Side-chain substitutions in a minibinder against UPF0297 protein lp_2275

The starting design was a helical minibinder of 89 residues that took up no well-defined position on its target, UPF0297 protein lp_2275. None of the binders was made or assayed, and all structures and binding effects were computed.

Target sequence: MSSLDKTMYFDFDNDSVKDVHDTLTTVYEALQEKGYNPINQIVGYLLSGDPAYIPRLKDARNLIRKHQRDEIIEELVKSYLKADKDVDA

Starting binder sequence: SFREVIRLLTEIVNLLLAGNYGEAERKLEELEQAIENLSGGEIDEADDILIDLTIIVGENYPRDFPLAREVRRKFSRIADAMDAYDAAQ

Predicted complex (target, then binder):
């Protein structure tokens, strides 16, 4: 009974981690190419929920919106706190 | 069109910066109708302007300034419409 629930939970977390990293990398590059400050725009988006902080270039606005904002923030916190350690999940 | 909506939004932001809040509020109602009837066209140019306006409002008004908050909600809805247009292509 419980192993089925654990399996589904771990699969979602692993895919989400890779997708968030790829999304933020693309968004950062699009913001740099447009001449914006990437950190300021990403923080603005995360705090406000306003997708107009993120350009359409490289499909960045669509990519960042595929994630819930709290999902992105969670992955950033995890990554920062576990910077030198791989997540086996 | 996205160009027409962005022109209205630019006028509203200019009215905000000039302190003409009554006219800005009236223009917001006009913008609302334009957003509801929005269809494609000229989307890349409009997106660049939308991002610039988002930065301008964010730099000049705190998040809880009522009229600027209404304007930021319009930013979000216009970005949503652009994303919906992109998805339909």
């Amino acid at each position: 009974m419980s192993s089925l629930d654990k399996t589904m939970y771990f699969d979602f977390d692993n895919d989400s981690v890779k997708d968030v990293h790829d999304t933020l990398t693309t968004v950062y590059e699009a913001l740099q190419e447009k001449g914006y400050n990437p950190i300021n725009q990403i923080v603005g988006y995360l705090l406000s929920g306003d997708p107009a902080y993120i350009p359409r270039l490289k499909d960045a606005r669509n990519l960042i919106r595929k994630h819930q904002r709290d999902e992105i923030i969670e992955e950033l916190v995890k990554s920062y706190l576990k910077a030198d350690k791989d997540v086996d999940a | 069109s996205f160009r027409e909506v962005i022109r209205l939004l630019t006028e509203i932001v200019n009215l905000l910066l000039a302190g003409n809040y009554g006219e800005a509020e009236r223009k917001l109602e006009e913008l609302e109708q334009a957003i509801e009837n929005l269809s494609g066209g000229e989307i890349d140019e409009a997106d660049d302007i939308l991002i610039d306006l988002t930065i301008i409002v964010g730099e000049n008004y705190p998040r809880d300034f009522p009229l600027a908050r209404e304007v930021r909600r319009k930013f979000s809805r216009i970005a949503d419409a652009m994303d919906a247009y992109d998805a339909a292509q």

Each mutant was compared with its parent, the best design up to that point. All substitutions were in the binder, and target residues are identified as such.

In our computational screen, leucine in place of Arg63, glutamine in place of Phe75 and alanine in place of Asp86 were together predicted to strengthen binding greatly. The binder now had a defined position, with Leu63, in a loop, resting against target Leu47 and Ser48. On helix 4, Gln75 grazed target Asp50 and Ala52, and Ala86 grazed target Arg56. The pairing of two leucines suggested a useful hydrophobic contact, although no substitution was tried alone. This mutant became the parent.

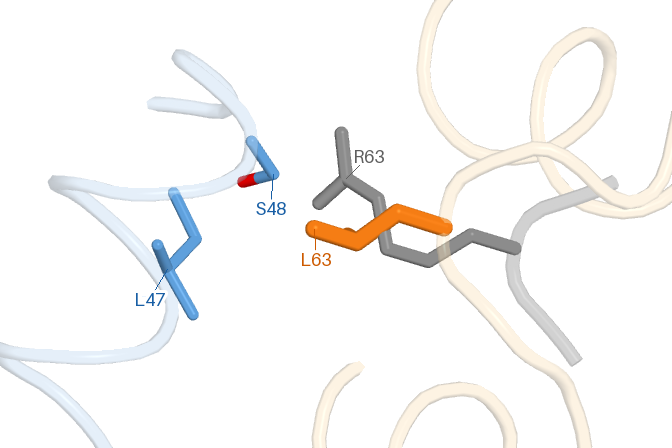
Leucine in place of Arg63 beside target Leu47 and Ser48, with the old side chain gray, the new one orange and target residues blue. Each close-up shows one of several predicted models, with close polar atoms joined by dashes; only those that persist from model to model count as bonds in the text.

Asparagine in place of Ile55, with glutamine in place of Asp83, sharply lowered predicted affinity. In the parent, Ile55 on helix 3 lay against target Tyr36 and Gln41, and Asp83 on helix 4 formed salt bridges with target Arg56 and Arg61. The mutant could not be placed reliably, perhaps because neutral glutamine cannot pair charges and asparagine offers less packing surface.

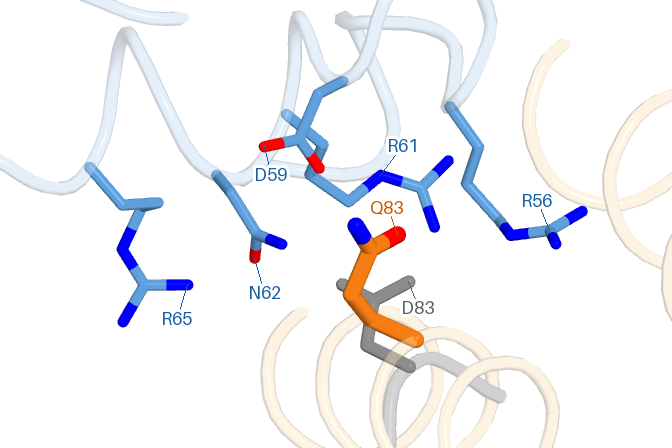
Glutamine in place of Asp83, with target Arg56, Arg61 and Arg65.

Were the binder to take alanine in place of Glu42 and glutamate in place of Leu63, the expected result would be a large loss of binding. Loop position 42 made no lasting contact in either form, whereas Glu63 gave up the packing against target Leu47 and Ser48, the likelier cause. Hydrogen bonds from Thr54 to target Gln41 and from Ser76 to target Asp50 also disappeared, although Asp44 gained a salt bridge to target Arg56.

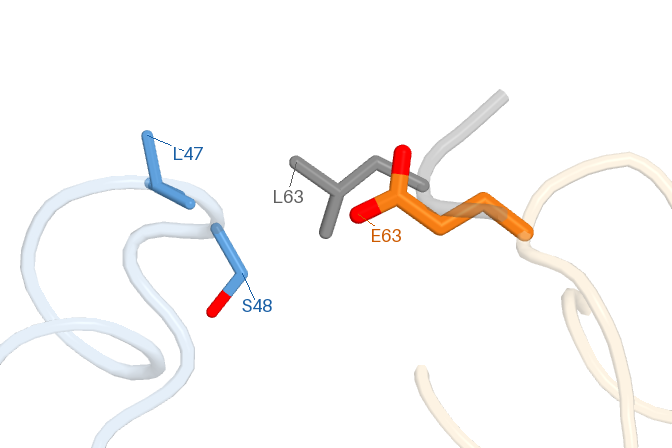
Glutamate in place of Leu63, with target Leu47 and Ser48.

Glutamate in place of Asp48, phenylalanine in place of Ile51 and arginine in place of Ala79 were predicted to weaken binding severely. On helix 3, Asp48 had formed a salt bridge with target Lys34 and a backbone hydrogen bond with target Tyr36, while Ile51 met target Tyr36 and Pro55. Ala79 on helix 4 had fitted against target Pro51, Ala52 and Arg61. All three replacements were larger, so crowding may explain why no dependable binding mode remained.

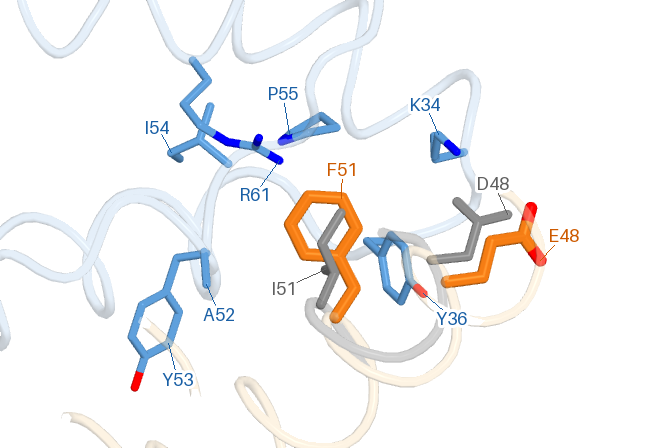
Phenylalanine in place of Ile51 and glutamate in place of Asp48, with target Lys34, Tyr36 and Pro55.

With tyrosine in place of Asp52 and methionine in place of Gly58, modelled affinity fell steeply. Both sites lay on helix 3, where Asp52 had hydrogen-bonded to target Tyr36 and Gly58 had no persistent partner. Either the loss of that bond or the added bulk could have left the binder without a settled position.

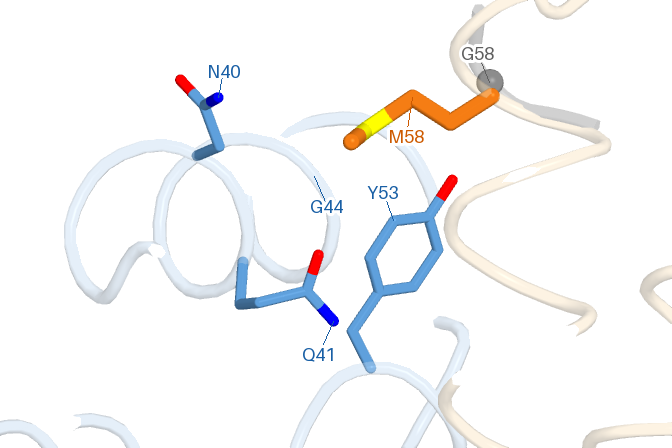
Methionine in place of Gly58, with target Asn40, Gln41, Gly44 and Tyr53.

Taking isoleucine in place of Thr10 and aspartate in place of Ala86 would, by prediction, cost much of the binding. Position 10 on helix 1 engaged the target in neither form. The restored Asp86 formed a salt bridge with target Arg56, as did Asp44, but Asp83 lost its own bridge to that arginine, and Thr54 and Ser76 lost their hydrogen bonds to the target. The new charge pairs seemed to come at the expense of better contacts.

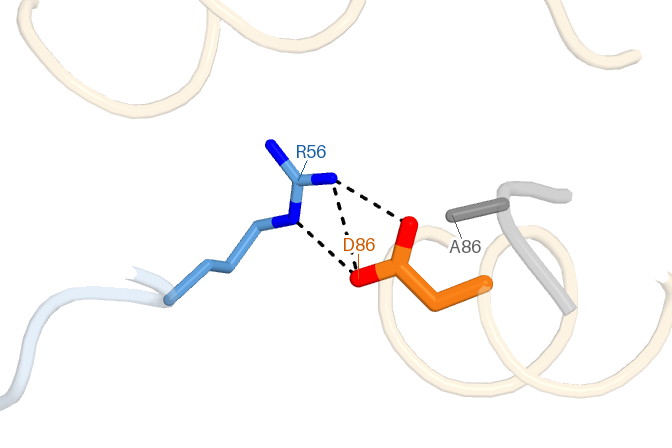
Aspartate in place of Ala86, with target Arg56.

In the screen, serine in place of Gly58, lysine in place of Arg72 and isoleucine in place of Ala79 were predicted to weaken binding greatly. Gly58 had made no regular contact, and Arg72 on helix 4 had only brushed target Ser48, Asp50 and Tyr53. The mutant had no clear placement. A branched side chain at the closely packed position 79 was a plausible cause, though not an isolated one.

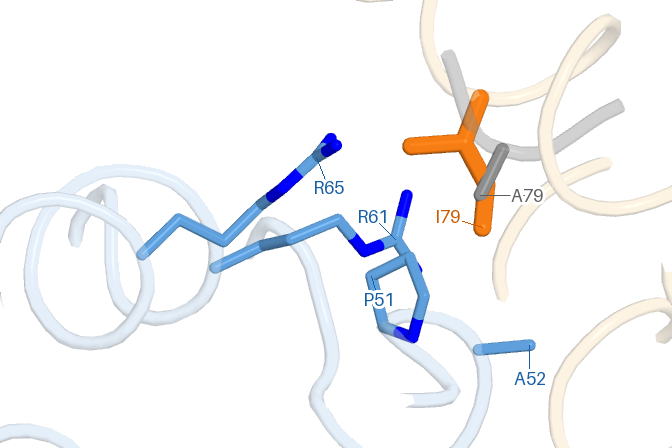
Isoleucine in place of Ala79, with target Pro51, Ala52, Arg61 and Arg65.

Methionine in place of Gln75, on its own, greatly reduced predicted affinity. The glutamine had made only light contact with target Asp50 and Ala52, which hardly explained the loss of a defined complex. A polar group may be preferred beside that aspartate, which would also fit the poorly placed starting design, with its phenylalanine here.

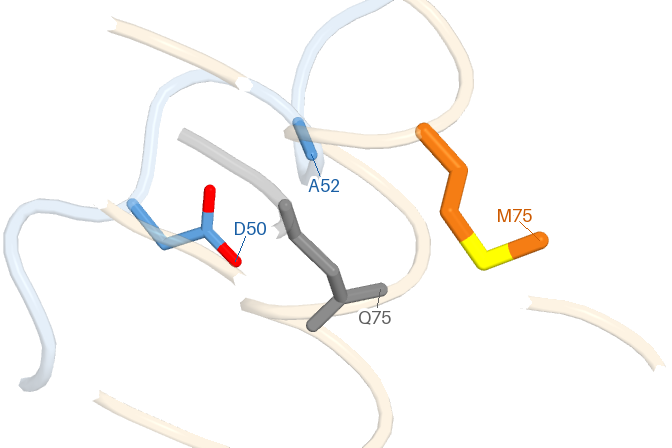
Methionine in place of Gln75, laid onto the parent's pose, with target Asp50 and Ala52.

Were phenylalanine to stand in place of Ala79, the predicted result would be a severe loss of binding. Alanine's methyl group had sat against target Pro51, Ala52 and Arg61, and with the ring the binder found no reliable position. This single substitution suggested that the site had little room to spare.

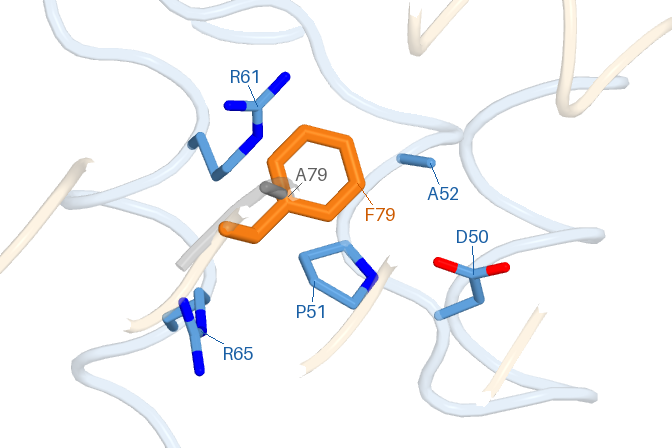
Phenylalanine in place of Ala79, with target Pro51, Ala52 and Arg61.

Tryptophan in place of Asp80 was computed to weaken binding greatly. The aspartate, on helix 4, had formed a salt bridge with target Arg65. Tryptophan instead lay across target Pro51, Arg61 and Arg65, and Thr54 lost its hydrogen bond to target Gln41. Broader packing was apparently a poor exchange for a negative charge among these arginines.

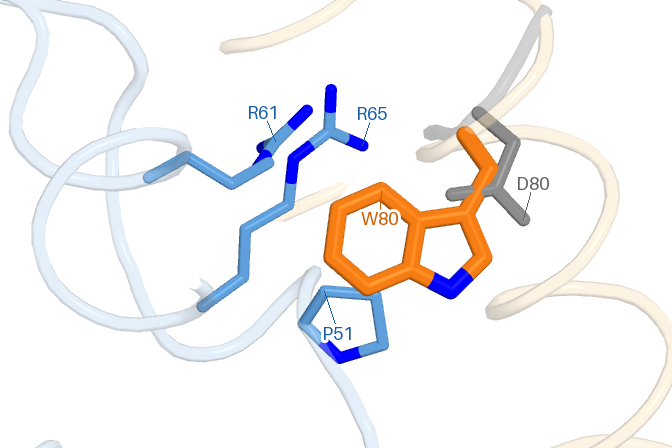
Tryptophan in place of Asp80, with target Pro51, Arg61 and Arg65.

Valine in place of Ile51 improved predicted affinity for the target. Like isoleucine, valine rested against target Tyr36 and Pro55, so the contacts did not explain the gain. A branched hydrophobic side chain with one carbon fewer may simply have fitted more easily. This mutant became the parent.

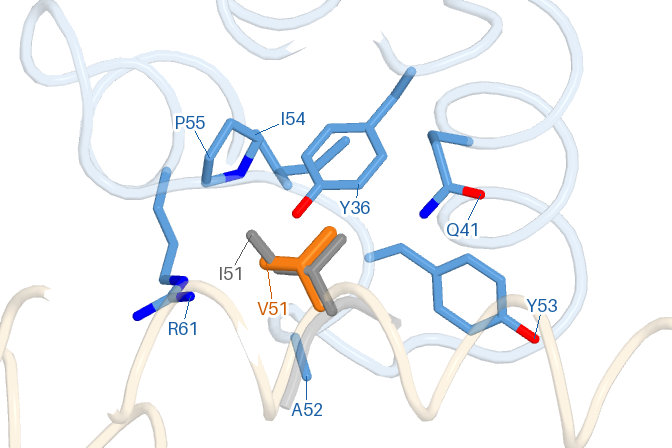
Valine in place of Ile51, with target Tyr36 and Pro55.

Were the binder to carry isoleucine in place of Asp48 and aspartate in place of both Ala79 and Met82, a large loss of binding would be expected. In the parent, Asp48 paired with target Lys34, Ala79 leaned on target Arg61, and Met82 on helix 4 skimmed target Arg56 and Arg61. Despite the new acids near these arginines, no convincing complex emerged, possibly because a salt bridge was removed and a charge introduced into a tight site.

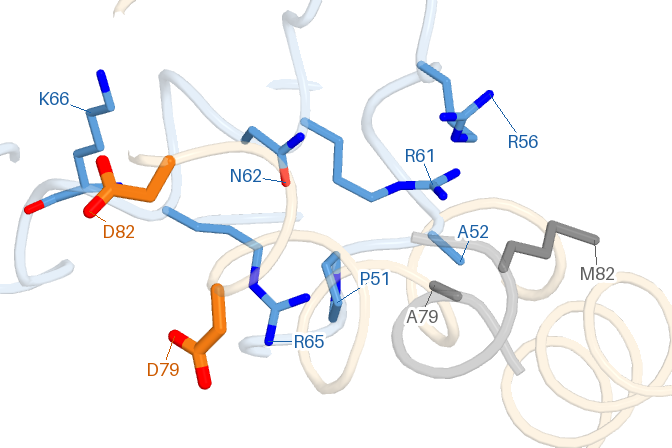
Aspartate in place of Ala79 and Met82, laid onto the parent's pose, with target Arg56, Arg61 and Arg65.

Our screen predicted much weaker binding with proline in place of Asp80 and arginine in place of Ala86. Pro80 touched target Pro51 and Arg65 but could not keep the salt bridge, and Arg86 brought a like charge against target Arg56. Helix 4 rearranged its contacts: Gln75 and Ala79 gained packing and Asp83 reached target Arg65, while Ser76 released target Asp50 and Pro51. Lost charge pairing, repulsion and proline's tendency to distort helices could all have contributed.

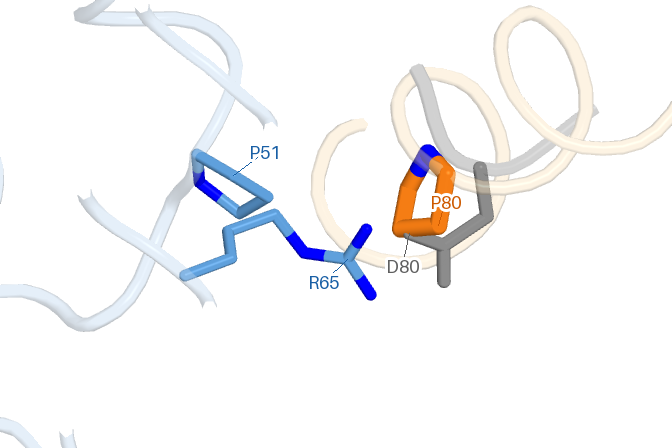
Proline in place of Asp80, with target Pro51 and Arg65.

Isoleucine in place of Val51, together with tyrosine in place of Ala79, lowered computed affinity sharply. Ile51 kept valine's contacts with target Tyr36 and Pro55, and Tyr79 extended its packing from target Arg61 to target Pro51 and Ala52. However, Leu63 left target Leu47, and Thr54 and Ser76 lost their hydrogen bonds to the target. Besides undoing the earlier gain, the pair may have wedged the surfaces apart through the tyrosine ring.

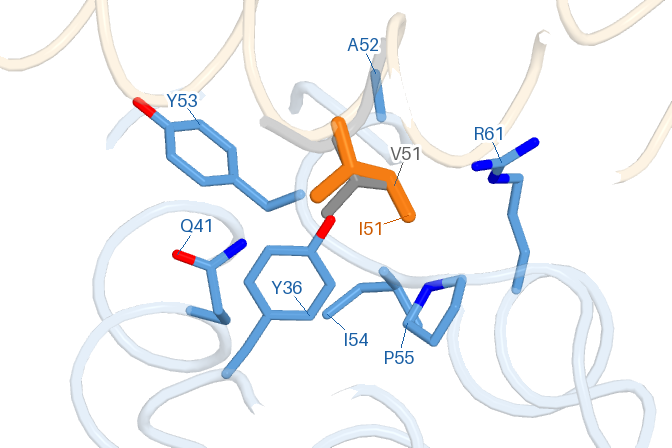
Isoleucine in place of Val51, with target Tyr36 and Pro55.

Adopting leucine in place of Asp48, serine in place of Val51 and glutamate in place of Leu63 would bring a large predicted loss of binding. The old side chains had supplied the salt bridge to target Lys34 and hydrophobic contacts with target Tyr36, Pro55 and Leu47. The mutant had no settled position, presumably because the polarity of these sites no longer matched their partners.

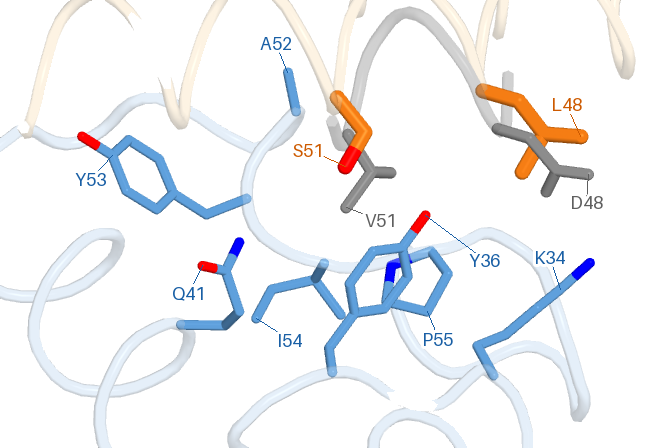
Serine in place of Val51 and leucine in place of Asp48, laid onto the parent's pose, with target Lys34, Tyr36 and Pro55.

In the screen, arginine in place of Ile55 and isoleucine in place of Met82 were predicted to strengthen binding. Arg55 preserved the packing against target Tyr36 and Gln41, probably through its long aliphatic stem, while Ile82 kept only a glancing contact with target Arg56. A backbone hydrogen bond to target Tyr36 passed from Asp48 to Asp52, replacing the latter's earlier bond, and Thr54 lost its bond to target Gln41. These shifts did not account for the gain, and neither substitution could be credited alone. Both were carried forward.

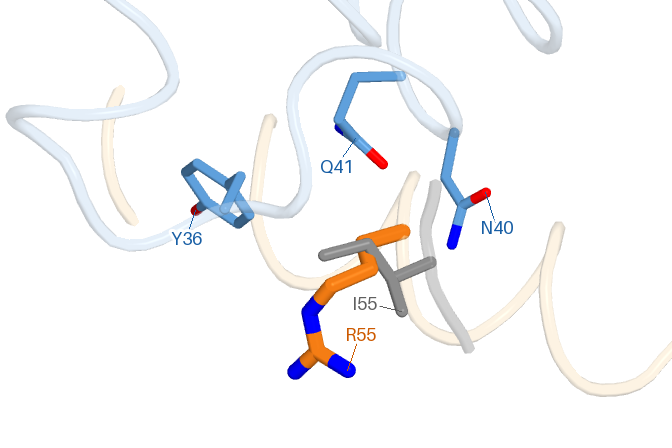
Arginine in place of Ile55, with target Tyr36, Asn40 and Gln41.

Tryptophan in place of Val51 greatly weakened modelled affinity. Valine had nestled against target Tyr36 and Pro55, whereas the mutant could not be positioned with any certainty. The indole ring was probably too large, in keeping with the preference for valine over isoleucine and the outcome of the mutant containing Phe51.

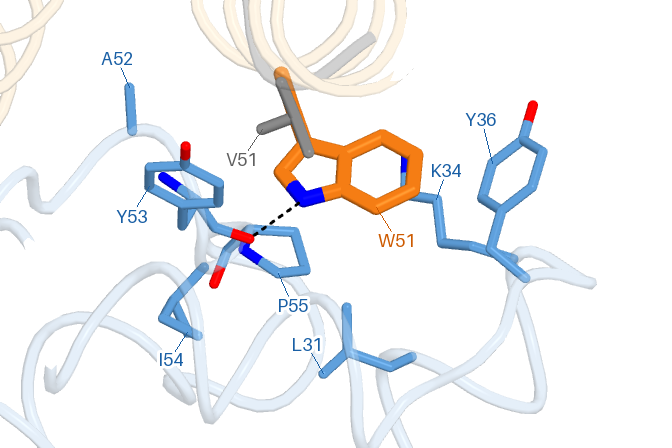
Tryptophan in place of Val51, with target Lys34, Tyr36 and Pro55.

The best design overall was therefore the mutant that introduced Arg55 and Ile82, which also carried Val51, Leu63, Gln75 and Ala86. It was predicted to bind far better than the starting design, through a confidently modelled interface.

Final binder sequence: SFREVIRLLTEIVNLLLAGNYGEAERKLEELEQAIENLSGGEIDEADDILVDLTRIVGENYPLDFPLAREVRRKQSRIADAIDAYAAAQ

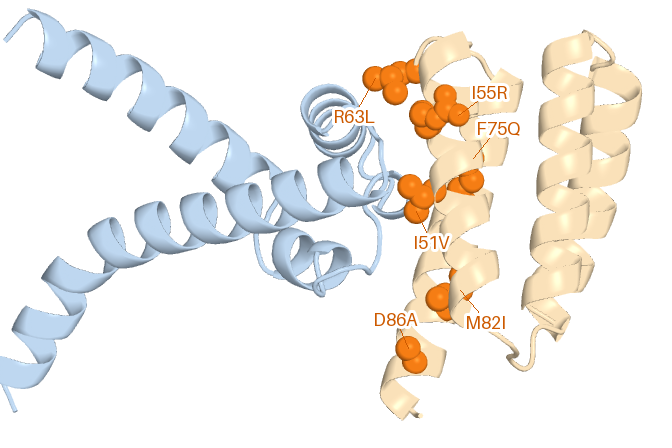
The final complex, with the target pale blue, the binder pale orange and side chains that differ from the start as orange spheres.

Taken together, the predictions favored compact packing flanked by acidic side chains, presented by helices 3 and 4 and the loop between them. Val51 met target Tyr36 and Pro55, Leu63 covered target Leu47 and Ser48, and Leu50, Thr54 and Ala79 gathered around target Ala52. Position 55 accepted isoleucine or arginine, both able to pack against target Tyr36 and Gln41, and position 75 favored glutamine, which in the final design hydrogen-bonded to target Asp50. Around this core, Asp48 paired with target Lys34, Asp47 with target Arg61, Asp80 with target Arg65, and Asp83 with target Arg56 and Arg61.

The predictions argued most directly against large rings at positions 51 and 79, methionine at 75 and the exchange of Asp80 for bulk. On the weaker evidence of combined substitutions, they also disfavored a charged residue at 63 or 86 and the replacement of Asp48 or Asp83. They favored keeping a small hydrophobic side chain at 51, alanine at 79 and leucine at 63, with the existing aspartates facing the target's basic residues.